Reading the interface of a minibinder for a helicase-associated domain

The starting design is a 65-residue minibinder whose two helices, joined by a loop, lie against a helicase-associated domain-containing protein from Alphaproteobacteria. Every structure here is computed, and each effect on binding comes from a calculation on the interface, not from an experiment.

Target sequence: MLAARFFWRLWTLDSMWEEGFEHMEEFVRTTGNAKVPAVHVCVDGFDLGRWAERQRAFRNSMDAERKARLEAFKGWIWDIRDLAWEDGFEHLEEFVAADGDASVPYKHITPDGFDLWRWVERQRIARNTMDPVRKRRFEALIGWTWQVKR

Starting binder sequence: MTLEEQIAETYIERRALWAKSLRMLDEADGREFSPEEEREHDAIMSRLPVLEARLDELKEMRRRQ

Predicted complex (target, then binder):
């Protein structure tokens, strides 16, 4: 009797996790990435933004299978500081697309008010501690240099 | 009703049934279910596979569009 109820609780909680994952799949399918806004609520009322925040909060205690499944989504990000980094890099990519290369002018502010020059300078300062994947992403941009002169 | 609306309604019902099951389990807090609670919980557990099959069917229909 009590063992059966323990089973139903675990089964229900597992099913609820799978529902969140299903909504992530749909979000990625429609938007192209797993960068779910914190305020995102799906049309059926599922609070996907909050669900994603909960997964990040349980990163260190999450079983390895669930962790790997989330990490397989394009653009899945564990640390909210990494979301800020991706936002900065997206601004740089937009600049390159509009201007032709990554030579961001001194004190350049993007049309939406983002201080792109300052953000880029912080990345140059962090060069020696930066994740190698991030370094490669900068180096793939036309005209990117690690030197301040540009 | 559109496929997206049918999918949404099915998700909403499944969510409500999960919440009800968890509430019943929390309220029992280690005691046995009454016969009424057993019937009610069994009905939830019997309904859930029907909703799962429905979601699978609806999602397949959407994929083919």
């Amino acid at each position: 009797m009590l063992a059966a109820r323990f089973f139903w609780r675990l089964w229900t909680l597992d099913s609820m996790w799978e529902e969140g994952f299903e909504h992530m799949e749909e979000f990625v399918r429609t938007t192209g990435n797993a960068k779910v806004p914190a305020v995102h609520v799906c049309v059926d009322g599922f609070d996907l933004g909050r669900w994603a925040e909960r997964q990040r909060a349980f990163r260190n205690s999450m079983d390895a299978e669930r962790k790997a499944r989330l990490e397989a989504f394009k653009g899945w990000i564990w640390d909210i500081r990494d979301l800020a980094w991706e936002d900065g890099f997206e601004h740089l990519e937009e600049f390159v697309a509009a201007d032709g290369d990554a030579s961001v002018p001194y004190k350049h502010i993007t049309p939406d008010g983002f201080d792109l020059w300052r953000w880029v300078e912080r990345q140059r300062i962090a060069r020696n501690t930066m994740d190698p994947v991030r370094k490669r992403r900068f180096e793939a941009l036309i005209g990117w240099t690690w030197q301040v002169k540009r | 009703m559109t496929l997206e609306e049918q999918i949404a309604e099915t998700y909403i019902e499944r969510r409500a049934l999960w919440a009800k099951s968890l509430r019943m389990l929390d309220e029992a807090d280690g005691r046995e279910f009454s016969p009424e609670e057993e019937r009610e919980h069994d009905a939830i557990m019997s309904r859930l596979p029907v909703l799962e099959a429905r979601l699978d069917e609806l999602k397949e229909m959407r994929r083919r569009q």

The binder's first helix makes most of the contacts. Its Tyr11, Arg14 and Arg15 face an acidic patch formed by the target's Glu19, Glu22 and Asp44. Further along, its Trp18, Leu22 and Leu25 cover a helical stretch of the target from Arg5 to Glu19. From the second helix, binder His41, Met45 and Leu48 meet the target's Trp8 and Trp11. Each round makes one or more swaps in the parent sequence, the best design up to that point.

1. What follows from Arg15Lys/Glu38Ala? Arg15, on the binder's first helix, forms salt bridges with target Glu19 and Asp44, hydrogen bonds to the Asp44 backbone and rests against Phe46. Glu38, on the second helix, only grazes target Met1 and Arg5. Result: The variant is predicted to bind far worse, and the parent sequence stays. No reliable pose emerges, so there are no new contacts to read. Lysine keeps the charge but lacks arginine's flat, branched set of hydrogen bond donors, which may matter here, although this round cannot separate the swaps.

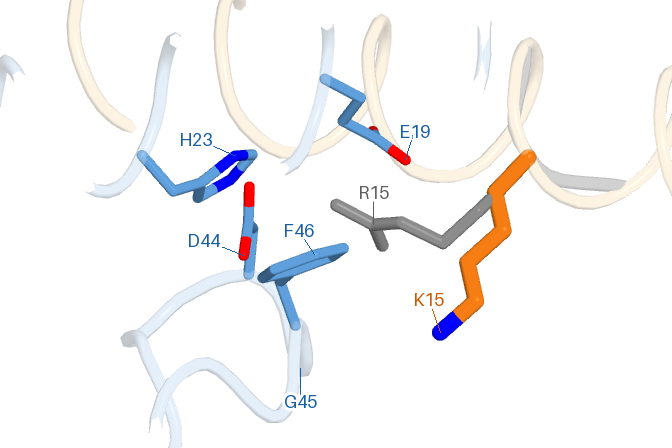
Arg15Lys, with the variant laid onto the earlier design's pose, near target Glu19, Asp44 and Phe46; the old side chain is gray, the new one orange and the target's residues blue. These views use one predicted model apiece and draw its polar contacts as dashes; the text follows the consensus of the predictions, so the two can differ.

2. How does the binder respond to Tyr11Arg/Phe33Leu? Tyr11, on the first helix, lies against target Glu19, His23 and Asp44 and hydrogen bonds to Glu22. Phe33, in the loop, leans on target Arg5. Result: Predicted binding is about the same, and neither swap is kept. Arg11 forms salt bridges with target Glu22, Glu26 and Asp44 and still touches His23. Leu33 stays on target Arg5, and binder Leu22 gains contact with target Arg9. The new charge pairs may merely make up for the lost rings.

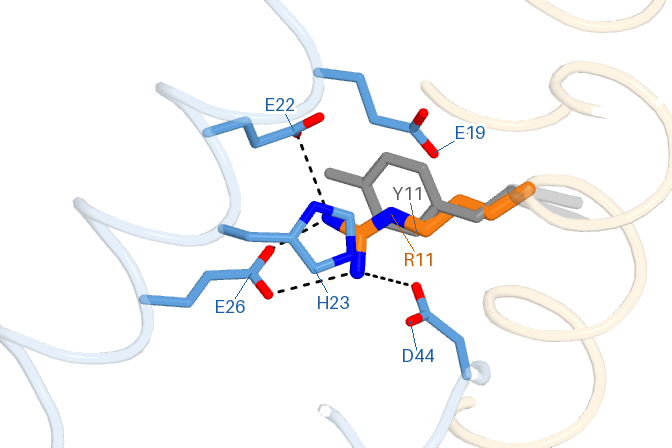
Tyr11Arg beside target Glu19, Glu22, His23, Glu26 and Asp44.

3. What about Trp18Ser/Gly30Tyr, which removes one ring and adds another? Trp18, midway along the binder's first helix, spreads over target Thr12, Ser15, Met16 and Glu19. Gly30, in the loop, brushes target Leu2. Result: This pair is predicted to bind better and becomes the parent sequence. Ser18 only skims target Thr12 and Met16, Tyr30 lightly meets target Arg5, and binder Arg14 loses its salt bridge to target Glu19. These sparser contacts do not explain the gain. Perhaps tryptophan is too bulky for the helices to settle together, but neither swap can take the credit alone.

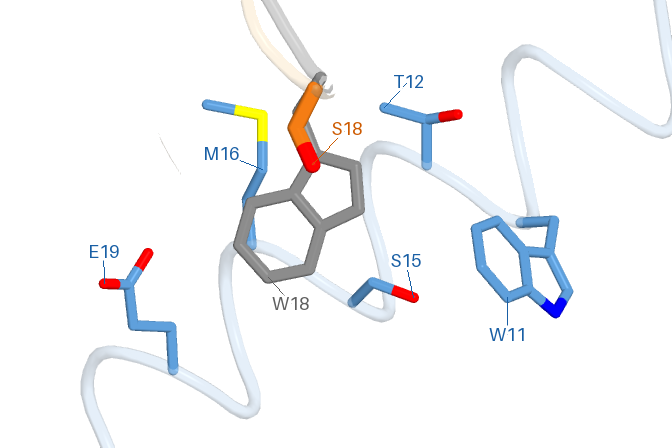
Trp18Ser opposite target Trp11, Thr12, Ser15, Met16 and Glu19.

4. What does Ser18Leu do at the same position? The binder's serine is just within reach of target Thr12 and Met16. Result: The model predicts better binding, and Leu18 is carried forward. It sits against target Ser15 and Met16, while binder Tyr11 loses contact with target Glu19. Leucine suits a helix and offers a nonpolar surface to the methionine, so it probably fills space that serine leaves empty, without the bulk of tryptophan.

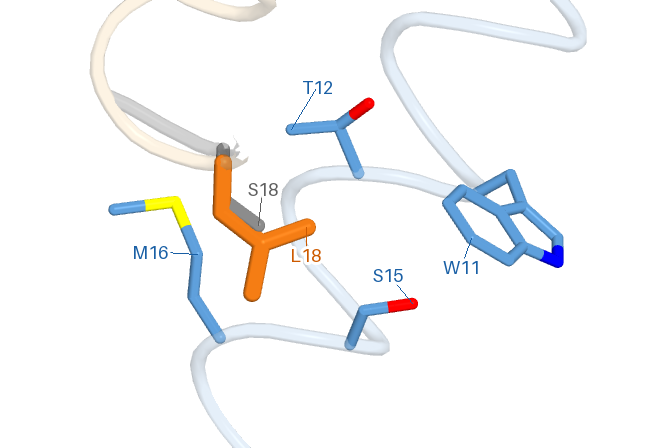
Ser18Leu facing target Trp11, Thr12, Ser15 and Met16.

5. How does Met45Val fare on the second helix? In the parent sequence, Met45 touches both Trp8 and Trp11 of the target. Result: Valine is predicted to bind worse, so methionine stays. Val45 keeps the contact with Trp8 but no longer reaches Trp11. A long, flexible side chain can follow the faces of both rings, whereas valine is short, branches close to the backbone and is less at home in a helix. Lost reach is the likely cost.

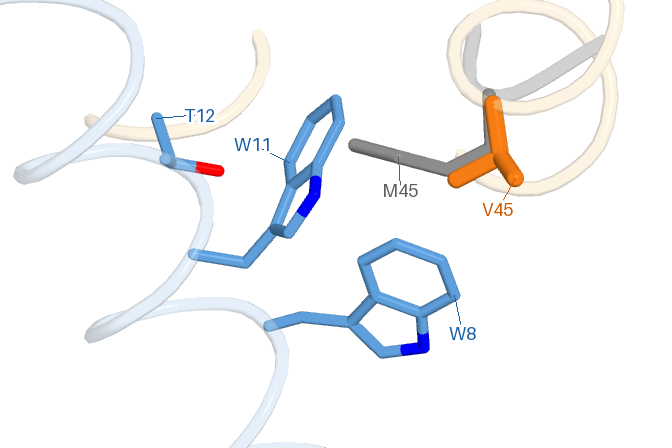
Met45Val next to target Trp8, Trp11 and Thr12.

6. What if Tyr11Arg/Arg14Met moves a positive charge along the first helix? Binder Tyr11 now hydrogen bonds to target Glu22 and touches His23 and Asp44, while Arg14 forms a salt bridge with that same Glu22. Result: Predicted binding is worse, and both swaps are dropped. Arg11 touches target His23 and pairs with Glu26 and Asp44, but Met14 finds no lasting partner. Binder Lys59 picks up target Glu22, and binder Tyr30 loses a contact with target Phe6. The new pairings apparently fail to replace what is removed, though either swap could be responsible.

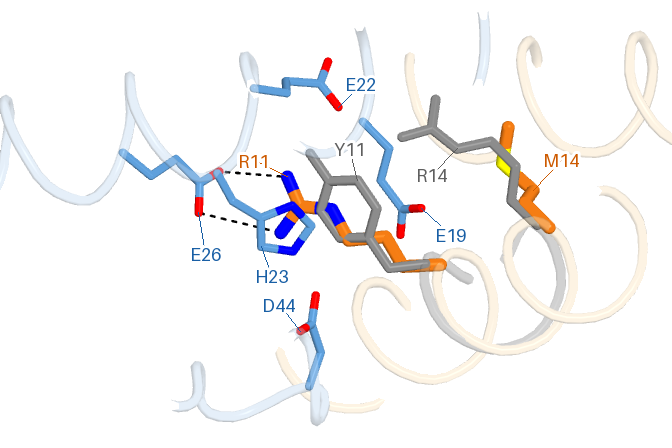
Tyr11Arg/Arg14Met near target Glu19, Glu22, His23, Glu26 and Asp44.

7. And what does Tyr11Arg do alone? Again the binder gives up the tyrosine that meets target Glu22, His23 and Asp44, but this time Arg14 remains. Result: The single swap is predicted to bind far worse, and Tyr11 is retained. Arg11 forms a salt bridge with target Glu22 and touches Asp44, but the His23 contact is gone. Arginine keeps that contact in rounds 2 and 6, where the outcomes are milder, so covering the histidine may matter. Its effect seems to depend on the surrounding sequence, and none of these variants improves on its parent sequence.

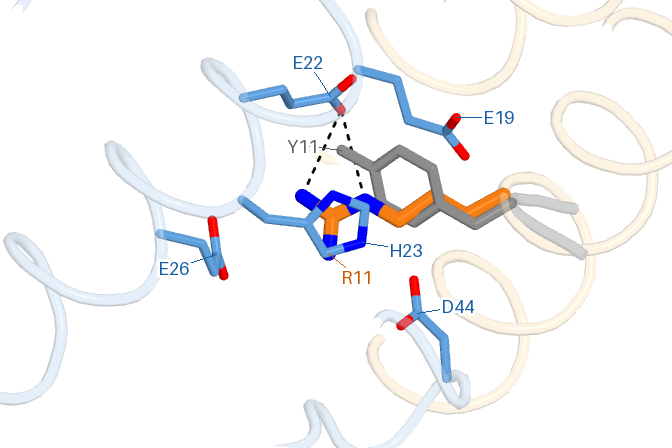
Tyr11Arg with target Glu19, Glu22, His23, Glu26 and Asp44.

8. Does Ser21Asn, one polar residue for another, make a difference? Ser21, on the binder's first helix, hydrogen bonds to target Thr12. Result: Better binding is predicted, and Asn21 joins the parent sequence. It bonds to the same threonine, while binder Tyr30 loses contact with target Phe6. The contacts alone do not account for the improvement. The longer amide, able both to donate and to accept hydrogen bonds, may meet the threonine hydroxyl at a more comfortable distance or angle.

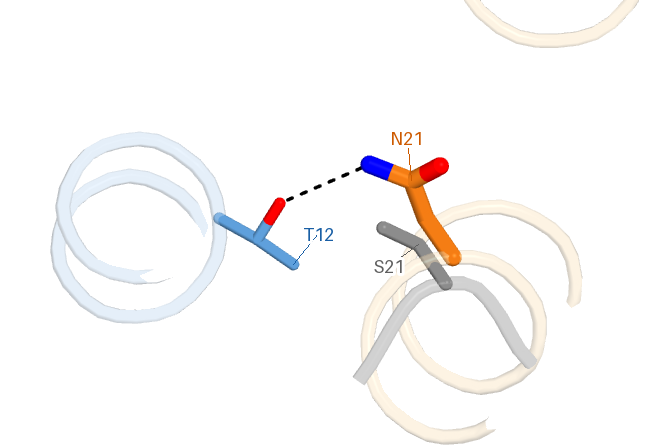
Ser21Asn opposite target Thr12.

9. What happens when Tyr30Gly restores the original loop residue? The binder's tyrosine now makes only glancing contact with target Leu2. Result: Predicted binding is essentially unchanged, and the parent sequence keeps Tyr30. Glycine brushes Leu2 as well, and binder Lys59 loses its salt bridge to target Glu26. The ring appears to add little here. That hints that removing Trp18 drives the gain in round 3, although the background has since changed.

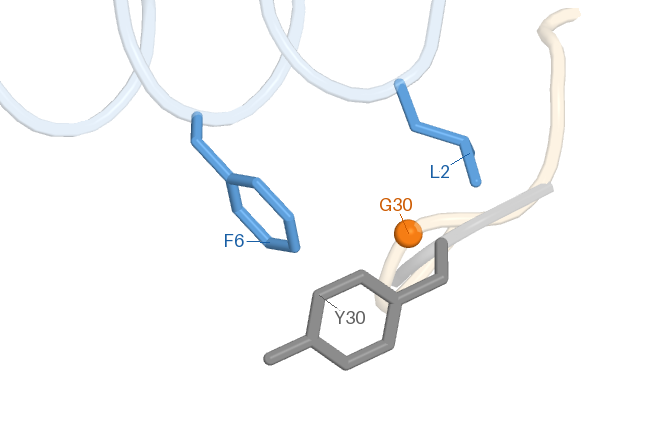
Tyr30Gly near target Leu2 and Phe6.

10. How much does Glu52Ser matter? Glu52, on the binder's second helix, sits close to target Glu22, one negative charge beside another. Result: The prediction stays about level, so the swap is not adopted. Ser52 has no persistent contact with the target, and binder Tyr11 now rests against target Glu22. Any repulsion relieved is probably mild, perhaps because water and nearby positive side chains already screen it.

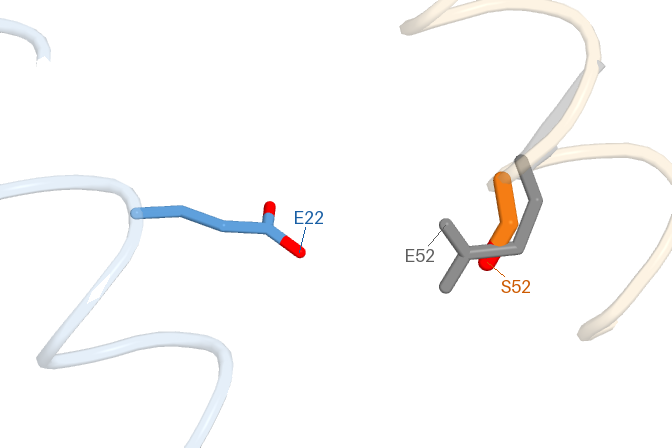
Glu52Ser beside target Glu22.

11. What comes of Glu4Gln/Leu25Glu, both on the first helix? Binder Glu4 forms a salt bridge with target Arg29, and Leu25 nestles among target Arg5, Trp8 and Arg9. Result: The pair is predicted to bind far worse and is discarded. Gln4 merely grazes target Glu26. Glu25 pairs with target Arg5 and still touches Arg9, but leaves Trp8. Binder Arg14 and Lys59 also lose their salt bridges to target Glu22 and Glu26, respectively. Putting a carboxylate where leucine covered an aromatic ring is plausibly costly, even with arginines nearby, but the Glu4 swap may share the blame.

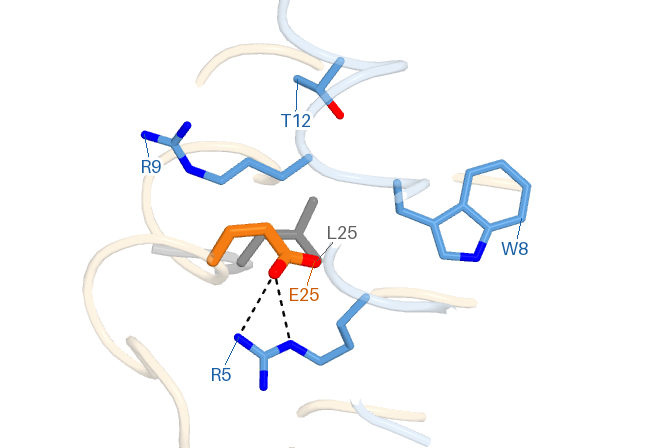
Leu25Glu among target Arg5, Trp8, Arg9 and Thr12.

12. Does Ala19Gly register at the interface? Ala19 lies on the binder's first helix and has no consistent contact with the target. Result: The variant is predicted to bind about as well, and alanine stays. Gly19 has no regular partner either. Glycine generally destabilizes helices, but any such cost does not show in this comparison.

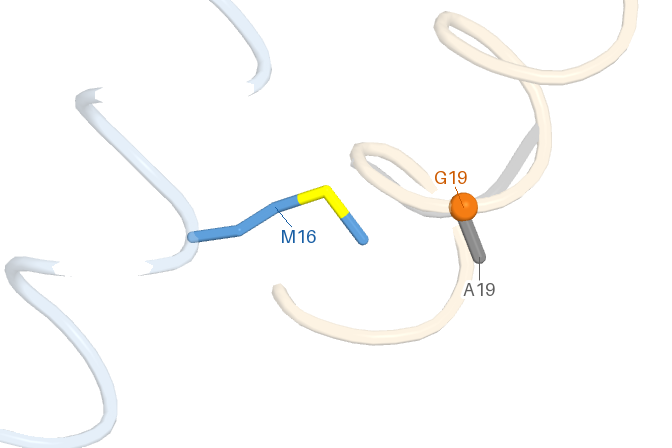
Ala19Gly near target Met16.

13. What does shortening a loop side chain with Glu32Asp do? Binder Glu32 rests against Met1 at the start of the target chain. Result: No real change in binding is predicted, and the parent sequence stands. Asp32 keeps both the charge and the Met1 contact, suggesting that exact length matters little at this edge.

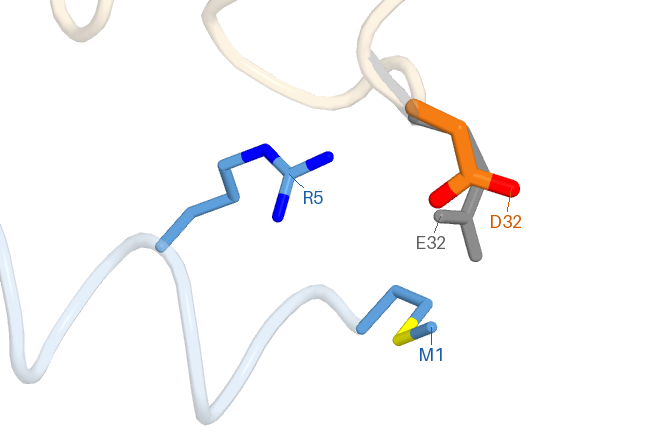
Glu32Asp beside target Met1 and Arg5.

14. How does Arg62Tyr play out near the end of the second helix? Binder Arg62 forms a salt bridge with target Glu26 but also lies against the like-charged Arg29. Result: Predicted binding holds roughly steady, and the swap is left behind. Tyr62 touches both residues only lightly. The salt bridges from binder Glu4 to target Arg29 and from binder Lys59 to target Glu26 disappear, and binder Arg63 comes close to Arg29. Attractions and repulsions may roughly cancel here, or these peripheral pairs may simply contribute little.

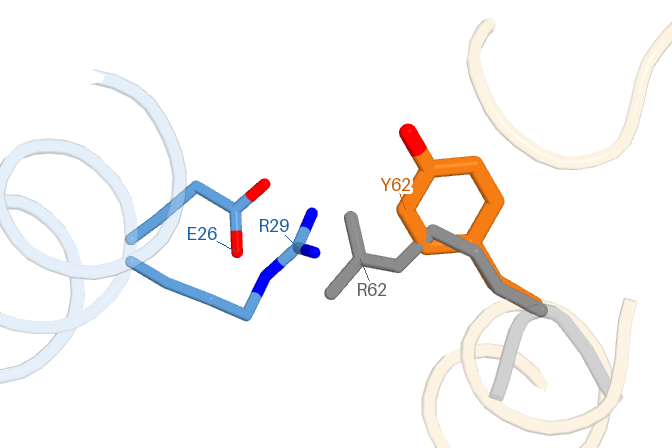
Arg62Tyr facing target Glu26 and Arg29.

15. What do the loop swaps Tyr30Gly/Glu32Asp do together? Binder Tyr30 skims target Leu2, and Glu32 leans on target Met1. Result: The combination is predicted to bind much like the parent sequence, which is retained. Gly30 and Asp32 keep those same contacts. As with each swap alone, these loop positions seem tolerant.

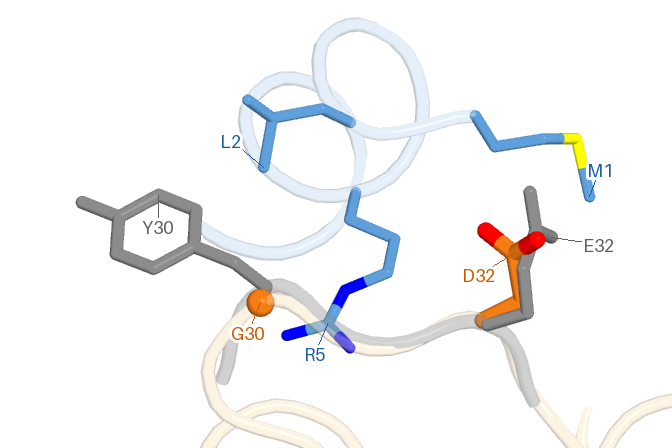
Tyr30Gly/Glu32Asp near target Met1, Leu2 and Arg5.

16. What does Arg15Asn, polar but neutral, bring to the first helix? Binder Arg15 still bridges target Glu19 and Asp44, bonds to the Asp44 backbone and lies against Phe46. Result: Asparagine is predicted to bind worse, so arginine remains. Asn15 only just reaches target Glu19 and Phe46, and the salt bridges and backbone bond from this position vanish. Binder Lys59 gains a salt bridge with target Glu22. The amide is probably too short to span the site, and it offers no countercharge.

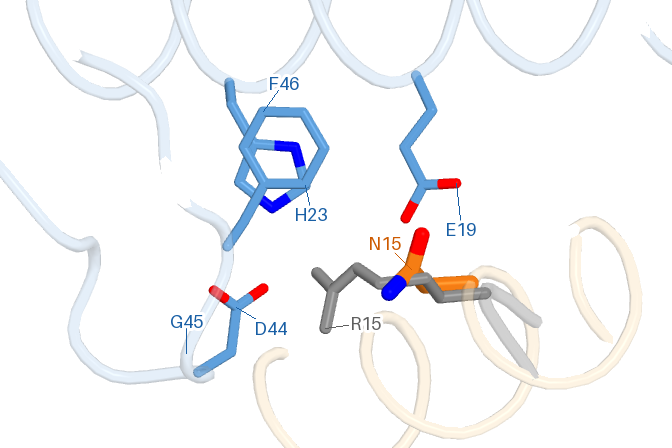
Arg15Asn among target Glu19, His23, Asp44, Gly45 and Phe46.

17. What about a large aromatic side chain there, with Arg15Phe? It replaces the same binder arginine that links target Glu19 to the loop carrying Asp44 and Phe46. Result: Worse binding is predicted, and the swap is not kept. Phe15 lies against target Met16 and Glu19, away from that loop, and binder Tyr11 also loses target Asp44. New salt bridges from binder Arg14 to target Glu19 and from binder Lys59 to target Glu22 do not make up the difference. Together with the asparagine and lysine variants, this suggests a need for arginine's combination of reach, charge and hydrogen bonding.

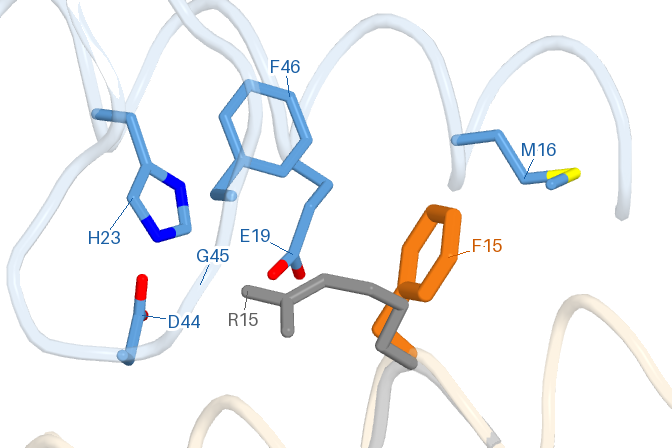
Arg15Phe near target Met16, Glu19, His23, Asp44, Gly45 and Phe46.

The best design overall is the parent sequence from round 8, which differs from the start by Trp18Leu/Ser21Asn/Gly30Tyr. It is predicted to bind far better than the starting design, and its modelled interface is a confident one.

Final binder sequence: MTLEEQIAETYIERRALLAKNLRMLDEADYREFSPEEEREHDAIMSRLPVLEARLDELKEMRRRQ

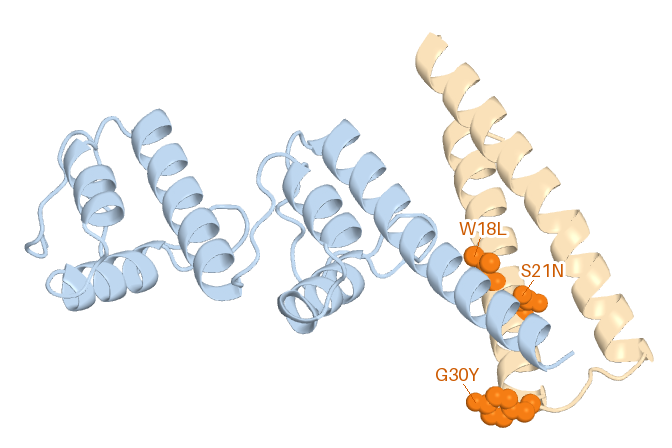
The final complex, with the target pale blue, the binder pale orange and the side chains that differ from the start shown as orange spheres.

What, then, does this target want from a binder? At its acidic patch, the predictions favor arginine at binder position 15, joining target Glu19 to Asp44, and tyrosine at 11, against target His23 and Asp44. Binder Arg14 adds a salt bridge to target Glu22, though its contribution is never isolated. In the middle, they favor a medium-sized nonpolar residue, leucine, at 18 against target Ser15 and Met16, and asparagine at 21 bonding to target Thr12. Around the target's tryptophans, they favor methionine at 45, long enough to reach both Trp8 and Trp11, and probably leucine at 25 over Trp8.

Binder positions 19, 30, 32, 52 and 62 tolerate the swaps tried with little predicted effect. The predictions argue against replacing Arg15, shortening Met45 to valine, trading Tyr11 for arginine and, less certainly, putting a charge at 25 or a bulky ring at 18. Additional salt bridges do not by themselves bring better predicted binding here, and the improvements come with changes in how side chains fit along the middle of the first helix.